Editing a nanobody against a Caldivirga transcription elongation factor

The target is a transcription elongation factor from Caldivirga, or possibly one domain of it.

Target sequence: MATLRYRCPYCGTRLTMISGGDELMVGCSKCGIYVIVNIDDALREVDSNVSSESVEKALARVMYKKYLMYSVKAMAVRESAKSINNSPQGR

Starting nanobody, numbered sequentially along the chain: QLQLVESGGGLVQAGGSLRLSCTASGSSYLMGWFRQGPGKEREFVAYIIVSSGSTYYADSVKGRFTISRDNAKNTLYLQMNSLKSEDTAVYYCAAAETRLVSNMVWGKGTRVTVSS

Backbone model:
């Protein structure tokens, strides 16, 4: 498990990356939103964008971009659930 | 709605063992254990991929903890051996229903206290 230099855009907490087996996870422990991808797929994206930077830094950037892209869907689902389940105050 | 119920926490002396259980009300892609110690943020302990049985552990628990799952009962276990005072925490069962993006589903937690 590694703490990334990148922060969650919703709460500002530093993102965490967990790698093991076939899975790579990046998420925010405070918001509880995680992006889970196949590690080989993430590594292929690093190869297609190779520069002089280290593989670890490149992987962190790939996963940060995925967090930004996919966390929008998780937030939209969360906001939809609020609209459907609770119109009035006092619950 | 997926629900997770943990059990098996308690008070144990350092060097001792406990087994935690977590029963899930439905299917998930990934199940795992997280923990939150006093004054600390919630941290990863271990996970298992339901379909493949693949496991991964935090470095701090490797060789001492074993995650396992009984697929027929939808029950996740954490066998904790050689417990240390640093393992004192509330342990949370967690599940991701799908790959790509998940609002992680959490149990209520079960308290483990390791006395020296």
């Amino acid at each position: 498990m590694a703490t990334l230099r990148y922060r969650c855009p919703y709460c500002g907490t530093r993102l965490t990356m967990i790698s093991g087996g076939d899975e790579l996870m990046v998420g925010c422990s405070k918001c509880g939103i995680y992006v889970i991808v196949n590690i080989d797929d993430a590594l292929r994206e690093v190869d297609s964008n190779v520069s002089s930077e280290s593989v670890e830094k490149a992987l962190a950037r790939v996963m940060y971009k995925k967090y930004l892209m996919y966390s929008v869907k998780a937030m939209a689902v969360r906001e939809s659930a609020k609209s459907i389940n609770n119109s009035p105050q006092g619950r | 709605q997926l629900q997770l119920v943990e059990s098996g926490g308690g008070l144990v002396q350092a060097g001792g063992s406990l087994r935690l259980s977590c029963t899930a009300s439905g299917s998930s892609y990934l199940m795992g254990w997280f923990r939150q110690g006093p004054g600390k943020e919630r941290e990863f302990v271990a996970y298992i991929i339901v379909s493949s049985g693949s496991t991964y552990y935090a470095d701090s628990v490797k060789g001492r903890f074993t995650i396992s799952r009984d697929n027929a009962k939808n029950t996740l276990y954490l066998q904790m051996n050689s417990l240390k005072s640093e393992d004192t925490a509330v342990y949370y069962c967690a599940a991701a229903e799908t790959r790509l993006v998940s609002n992680m589903v959490w149990g209520k937690g079960t308290r483990v206290t390791v006395s020296s």

All structures and binding effects described here are computed, not measured.

The first trial, Y47I, comes out behind the starting design in the prediction. The binder's Tyr47 hydrogen-bonds to the backbone of target Gly20 and rests against target Met25. Isoleucine is hydrophobic but has no group to make that bond, and the variant has no reliable docked position. The starting design stays as the baseline, the best design so far.

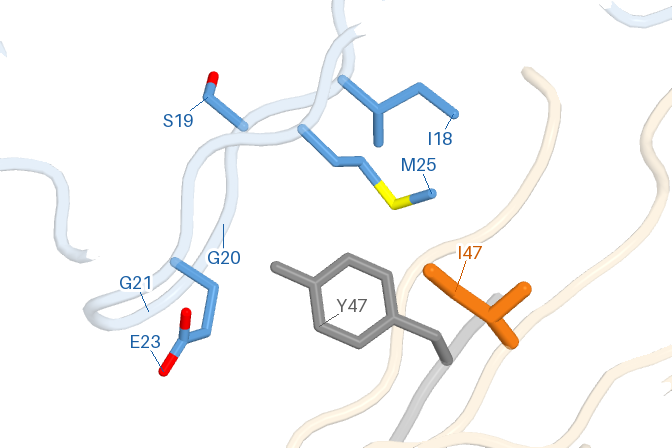
Y47I near target Gly20, Glu23 and Met25, with the old side chain in gray, the new one in orange and target residues in blue. Throughout, dashed lines are the polar contacts of just the one model drawn; a bond that most other predictions lack is treated as absent in the text.

I49K leaves the modelled interaction about the same. Binder Ile49 lies against target Glu23, while lysine forms salt bridges to both Asp22 and Glu23. Meanwhile binder Arg99 trades its salt bridge with target Glu23 for one with Asp41 and leaves target Ile36, so gains and losses may cancel. The edit is not kept.

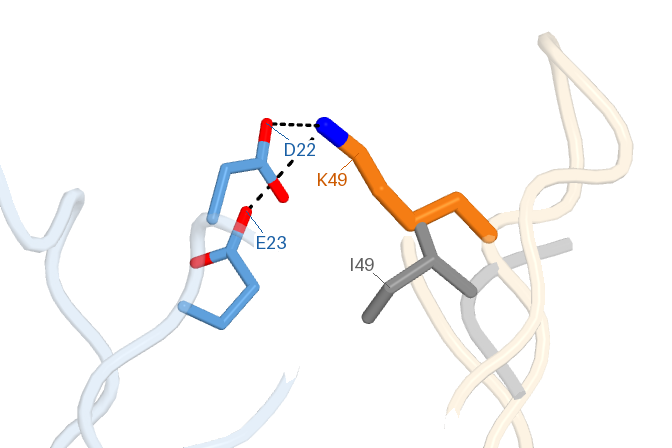
I49K beside target Asp22 and Glu23.

With V101I, predicted binding is essentially unchanged. Binder Val101 touches Tyr70 and Ala74 on a target helix. The larger isoleucine keeps only Tyr70, while binder Arg99 picks up target Val37. This looks like an even exchange, and valine stays.

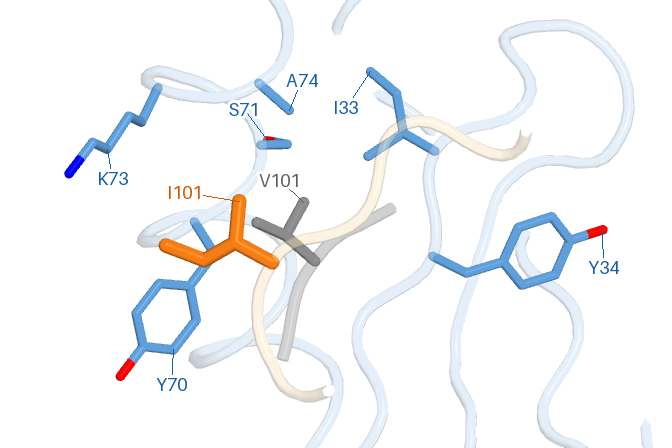
V101I with target Tyr34, Tyr70 and Ala74.

Y47H is predicted to weaken binding. Histidine is aromatic and can hydrogen-bond, but it is shorter than tyrosine and may be unable to reach the target's Gly20 backbone while covering Met25. No dependable complex emerges, and the baseline stands.

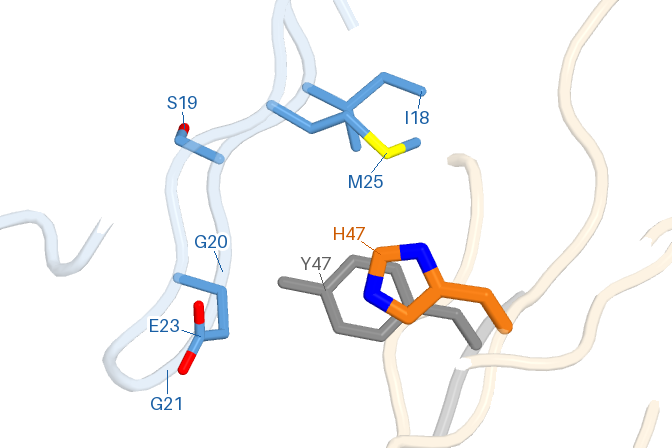
Y47H near target Gly20, Glu23 and Met25.

With N103V, the modelled interaction gets stronger. Binder Asn103 hydrogen-bonds to target Arg78 and the backbone of Ala74, whereas valine makes a nonpolar contact with Ala74. The neighboring backbone pairing also changes: binder Leu100 and Ser102 lose their bonds to target Ile36 and Tyr34, respectively, and binder Trp106 gains one to the backbone of target Gly32. Binder Glu41 also bonds to target Ser29. Valine favors extended backbones, so it may help this loop settle into a different alignment along the target strand. N103V joins the baseline.

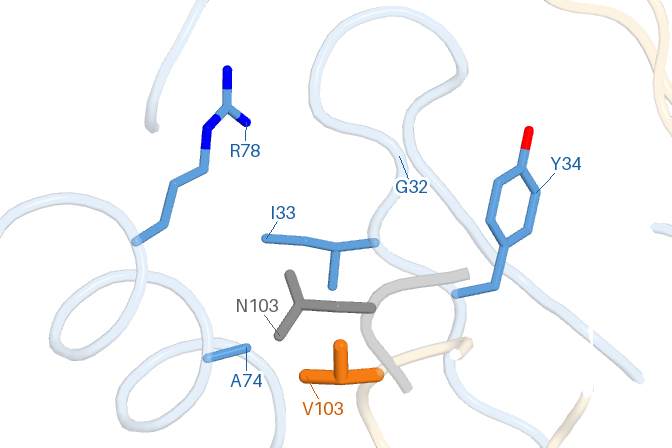
N103V with target Gly32, Tyr34, Ala74 and Arg78.

Y47S falls far behind this new baseline in the prediction. Serine has a hydroxyl, but holds it close to the backbone, probably too far from target Gly20, and it has no ring to lay against target Met25. The variant cannot be placed with confidence and is dropped.

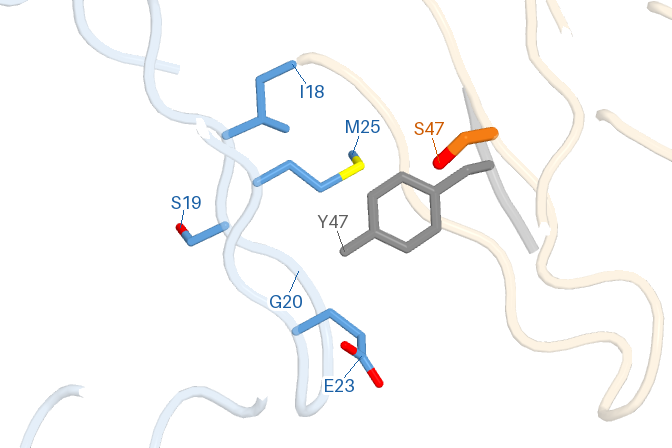
Y47S near target Ile18, Gly20 and Met25.

R99E is predicted to strengthen binding. This comes despite the loss of a salt bridge from binder Arg99 to target Glu23, and the glutamate only grazes target Val37 and Asn38. The gains lie elsewhere: binder Tyr47 now hydrogen-bonds to Glu23, binder Arg42 pairs its backbone with target Ser29, and binder Glu41 meets target Lys30, although binder Val103 leaves target Ala74. One reading is that removing the arginine frees Glu23 for Tyr47 and lets the nanobody seat better. The baseline becomes N103V+R99E.

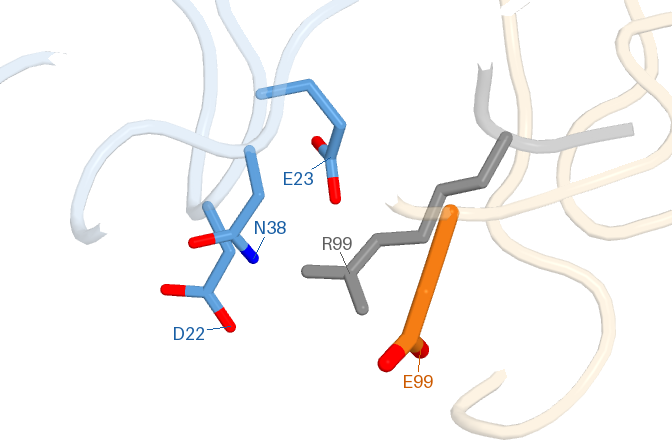
R99E with target Asp22, Glu23 and Asn38.

V101F makes the modelled interaction much weaker. Phenylalanine keeps valine's contact with target Tyr70 and adds Val35, but binder Glu41 loses its hold on target Ser29 and Lys30. The bulky ring may tilt the nanobody, gaining a local contact at the expense of another patch. The edit is discarded.

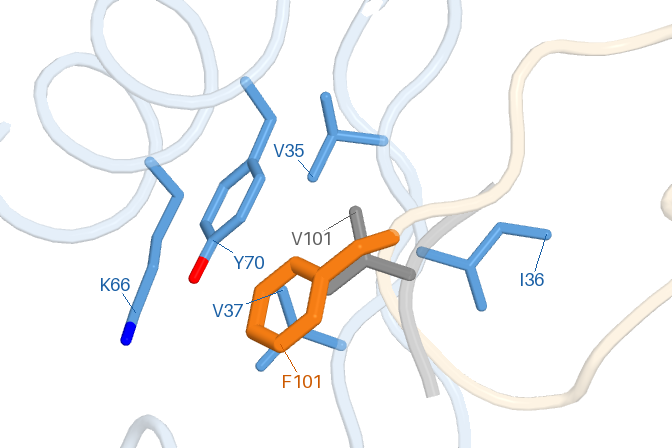
V101F near target Val35, Val37 and Tyr70, with the old binder laid onto the new pose.

Y29G comes out far behind in the prediction. Binder Tyr29 both hydrogen-bonds to target Glu23 and leans on it. Glycine can supply neither side-chain contact and may also loosen the loop. No trustworthy docking results, so Tyr29 stays.

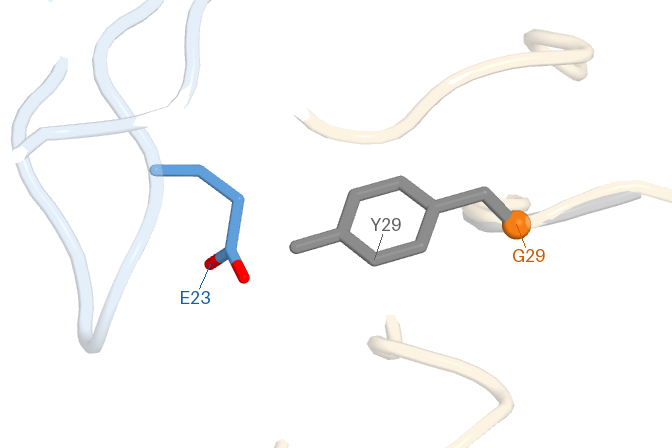
Y29G beside target Glu23, with the variant laid onto the earlier design's pose.

Y47F is predicted to weaken binding sharply. In this baseline, binder Tyr47 bonds to target Glu23 and the Gly20 backbone, and lies against Glu23 and Met25. Phenylalanine lacks only the hydroxyl, yet the variant has no reliable position on the target. That suggests the hydrogen bonds are central and a ring alone is insufficient. Tyrosine is retained.

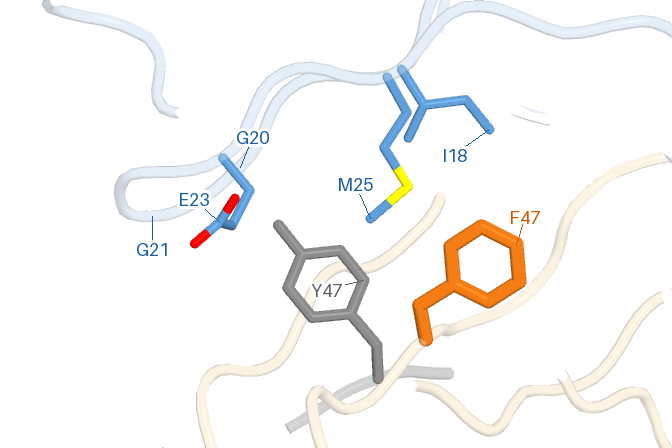
Y47F with target Gly20, Glu23 and Met25.

With S102G, the modelled interaction gets much weaker. Binder Ser102 now pairs its backbone with target Ile36, and glycine keeps that bond, so the local contact does not explain the result. Farther away, binder Glu41 and Arg42 lose contacts with the target's Ser29 and Lys30 loop. Glycine's flexibility may unsettle the strand that orients the nanobody. The baseline is unchanged.

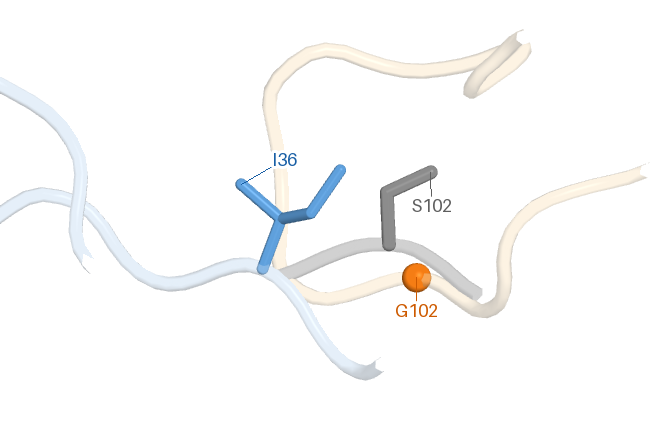
S102G beside target Ile36.

V101L comes out behind in the prediction. Valine's contact with target Tyr70 disappears, and leucine only brushes target Ile36. Both side chains are hydrophobic, so shape is the likelier cause: leucine branches farther from the backbone and seems to fit this spot less well. It is not carried forward.

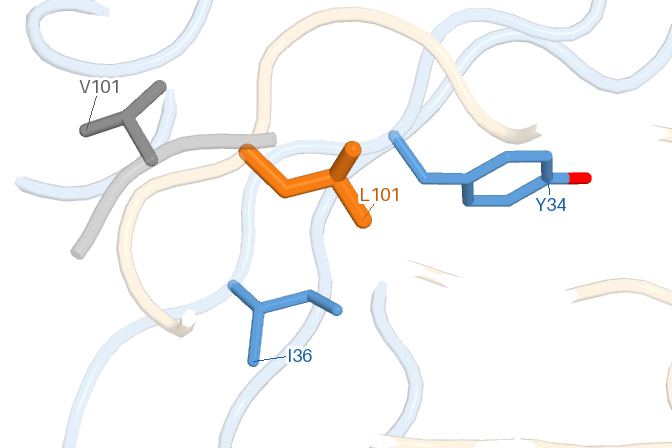
V101L near target Tyr34 and Ile36, with the old binder laid onto the new pose.

Y56M weakens the modelled interaction. Binder Tyr56 covers target Gly20 and Gly21 and hydrogen-bonds to the Gly21 backbone, while methionine keeps only the Gly20 contact. Glycines leave their backbone exposed, which plausibly suits a flat ring with a polar tip. Binder Ala96 also leaves target Ile36, and binder Trp106 loses its bond to target Gly32. Tyr56 stays.

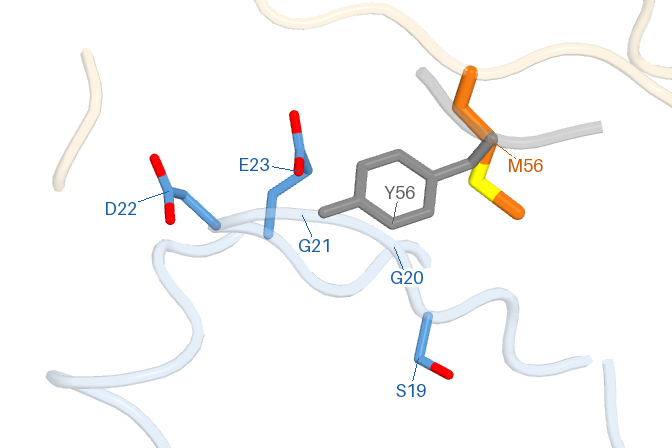
Y56M with target Gly20, Gly21 and Asp22.

For L30F, predicted binding is much weaker. Binder Leu30 only skims target Glu23 and Met25, whereas phenylalanine presses against Met25 and Ile36. However, the hydrogen bonds from binder Tyr47 to target Glu23 and from binder Arg42 to target Ser29 are lost. Filling this space with a ring appears to displace more useful contacts, and the edit is dropped.

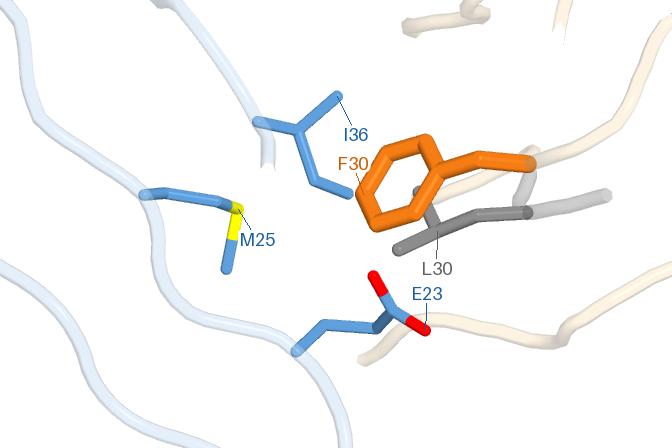
L30F among target Glu23, Met25 and Ile36.

Y56R lands far behind the baseline in the prediction. Target Asp22 and Glu23 offer negative charge nearby, but the arginine variant yields no convincing complex. A long, flexible cation is probably a poor substitute for a ring lying over target Gly20 and Gly21. The baseline holds.

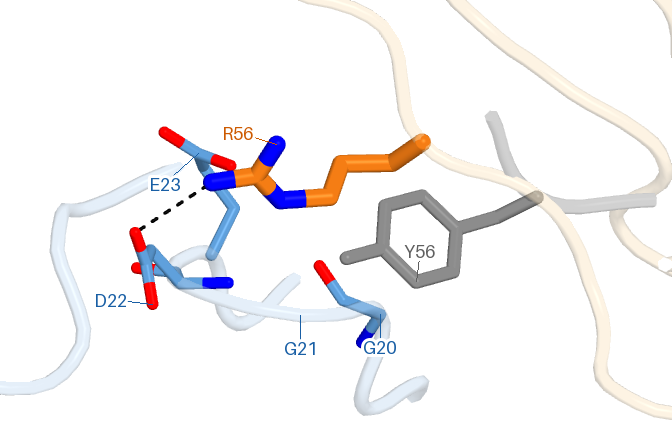
Y56R near target Gly20, Gly21, Asp22 and Glu23.

Y47T is predicted to weaken binding greatly. Like serine, threonine carries its hydroxyl on a short side chain, presumably out of reach of target Gly20 and Glu23, and it offers little surface to Met25. Its placement on the target is uncertain, and the edit is set aside.

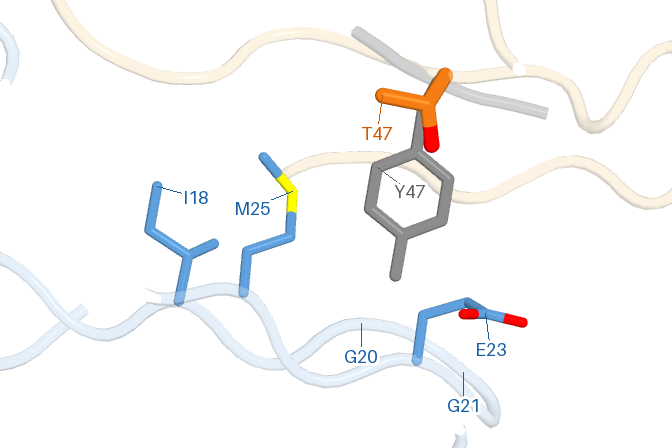
Y47T near target Gly20, Glu23 and Met25.

With V101P, the modelled interaction gets much stronger. Proline keeps the contact with target Tyr70 and adds Val37. Packing also spreads: binder Leu100 meets target Ile36, and binder Leu30 and Met104 meet target Met25, while binder Ile49 eases away from target Glu23. Proline is compact and restricts the backbone, so it may hold the loop in a shape that suits this surface, which the larger isoleucine, leucine and phenylalanine would not enforce. The baseline becomes N103V+R99E+V101P.

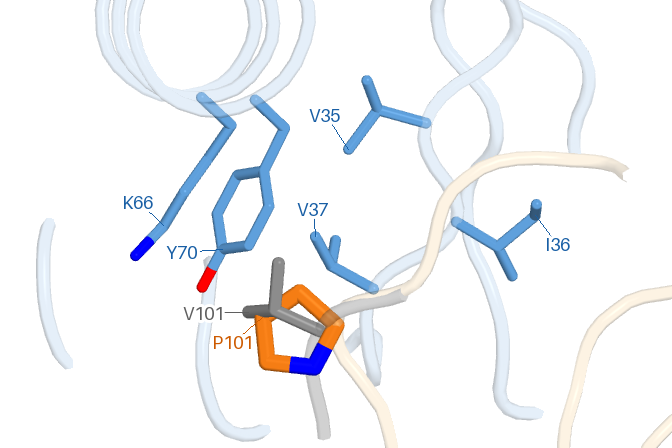
V101P with target Val35, Val37 and Tyr70.

I49K, tried on this baseline, comes out about level in the prediction. Binder Ile49 hardly reaches target Glu23, while lysine lies against it and forms salt bridges to it and to Asp22. The added contacts bring no clear benefit, perhaps because stripping water from the charges and immobilizing lysine offsets the attraction. Ile49 is kept.

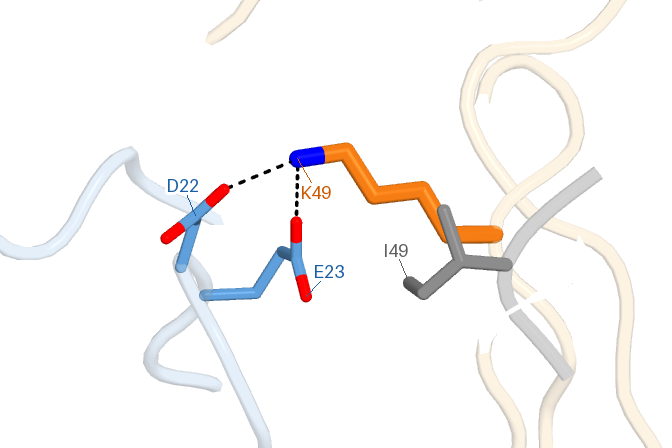
I49K next to target Asp22 and Glu23.

Y47D is predicted to weaken binding. Aspartate gives up tyrosine's hydrogen bonds and packing, and puts a negative charge close to target Glu23. Binder Tyr29 also loses its grip on Glu23. Repulsion probably compounds the loss of the tyrosine, and new contacts from binder Leu30 and Phe34 do not make up the difference. The edit is not adopted.

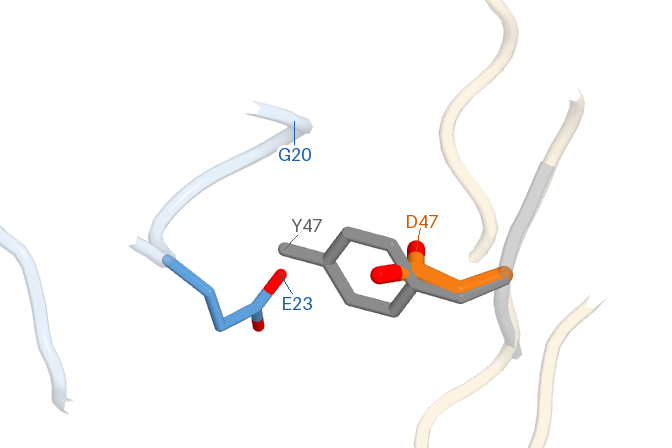
Y47D near target Gly20 and Glu23, with the old binder laid onto the new pose.

The best design overall is R99E+V101P+N103V, which comes out far ahead of the starting nanobody in the prediction and has a confidently modelled interface.

Final sequence: QLQLVESGGGLVQAGGSLRLSCTASGSSYLMGWFRQGPGKEREFVAYIIVSSGSTYYADSVKGRFTISRDNAKNTLYLQMNSLKSEDTAVYYCAAAETELPSVMVWGKGTRVTVSS

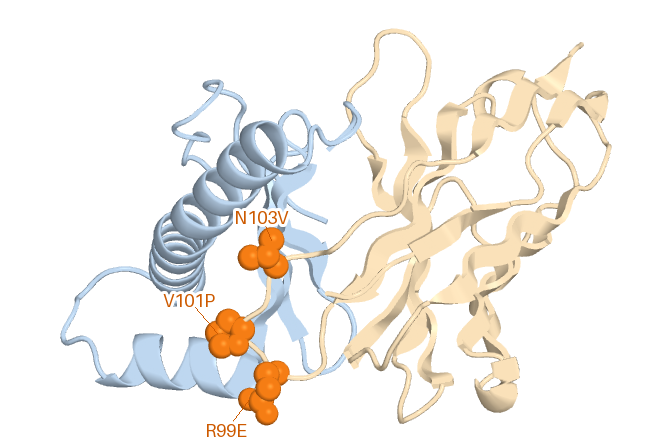
The whole final complex, with the target in pale blue, the binder in pale orange and the side chains from R99E+V101P+N103V as orange spheres.

Against this target, the predictions favor tyrosines at binder positions 29, 47 and 56, gathered around the target stretch from Gly20 to Glu23. Tyr47 appears to need both its reach and its hydroxyl, since every replacement tried falls behind, even phenylalanine.

They also favor an extended, conformationally restrained loop along the target strand, with binder Ser102 and Met104 pairing their backbones with target Ile36 and Tyr34, and binder Trp106 bonding to target Gly32. Compact nonpolar residues suit the side facing target Tyr70 and Ala74, namely proline at 101 and valine at 103. Glutamate is preferred to arginine at 99 despite making little contact itself. The contacts from binder Glu41 and Arg42 to the target's Ser29 and Lys30 loop seem worth preserving, as several large predicted setbacks disturb them.

The predictions argue against glycine at binder positions 29 and 102, phenylalanine at 30 and 101, leucine at 101, and methionine or arginine at 56. Extra salt bridges from position 49 bring no clear predicted gain, so judge each new contact by what happens to the rest of the interface.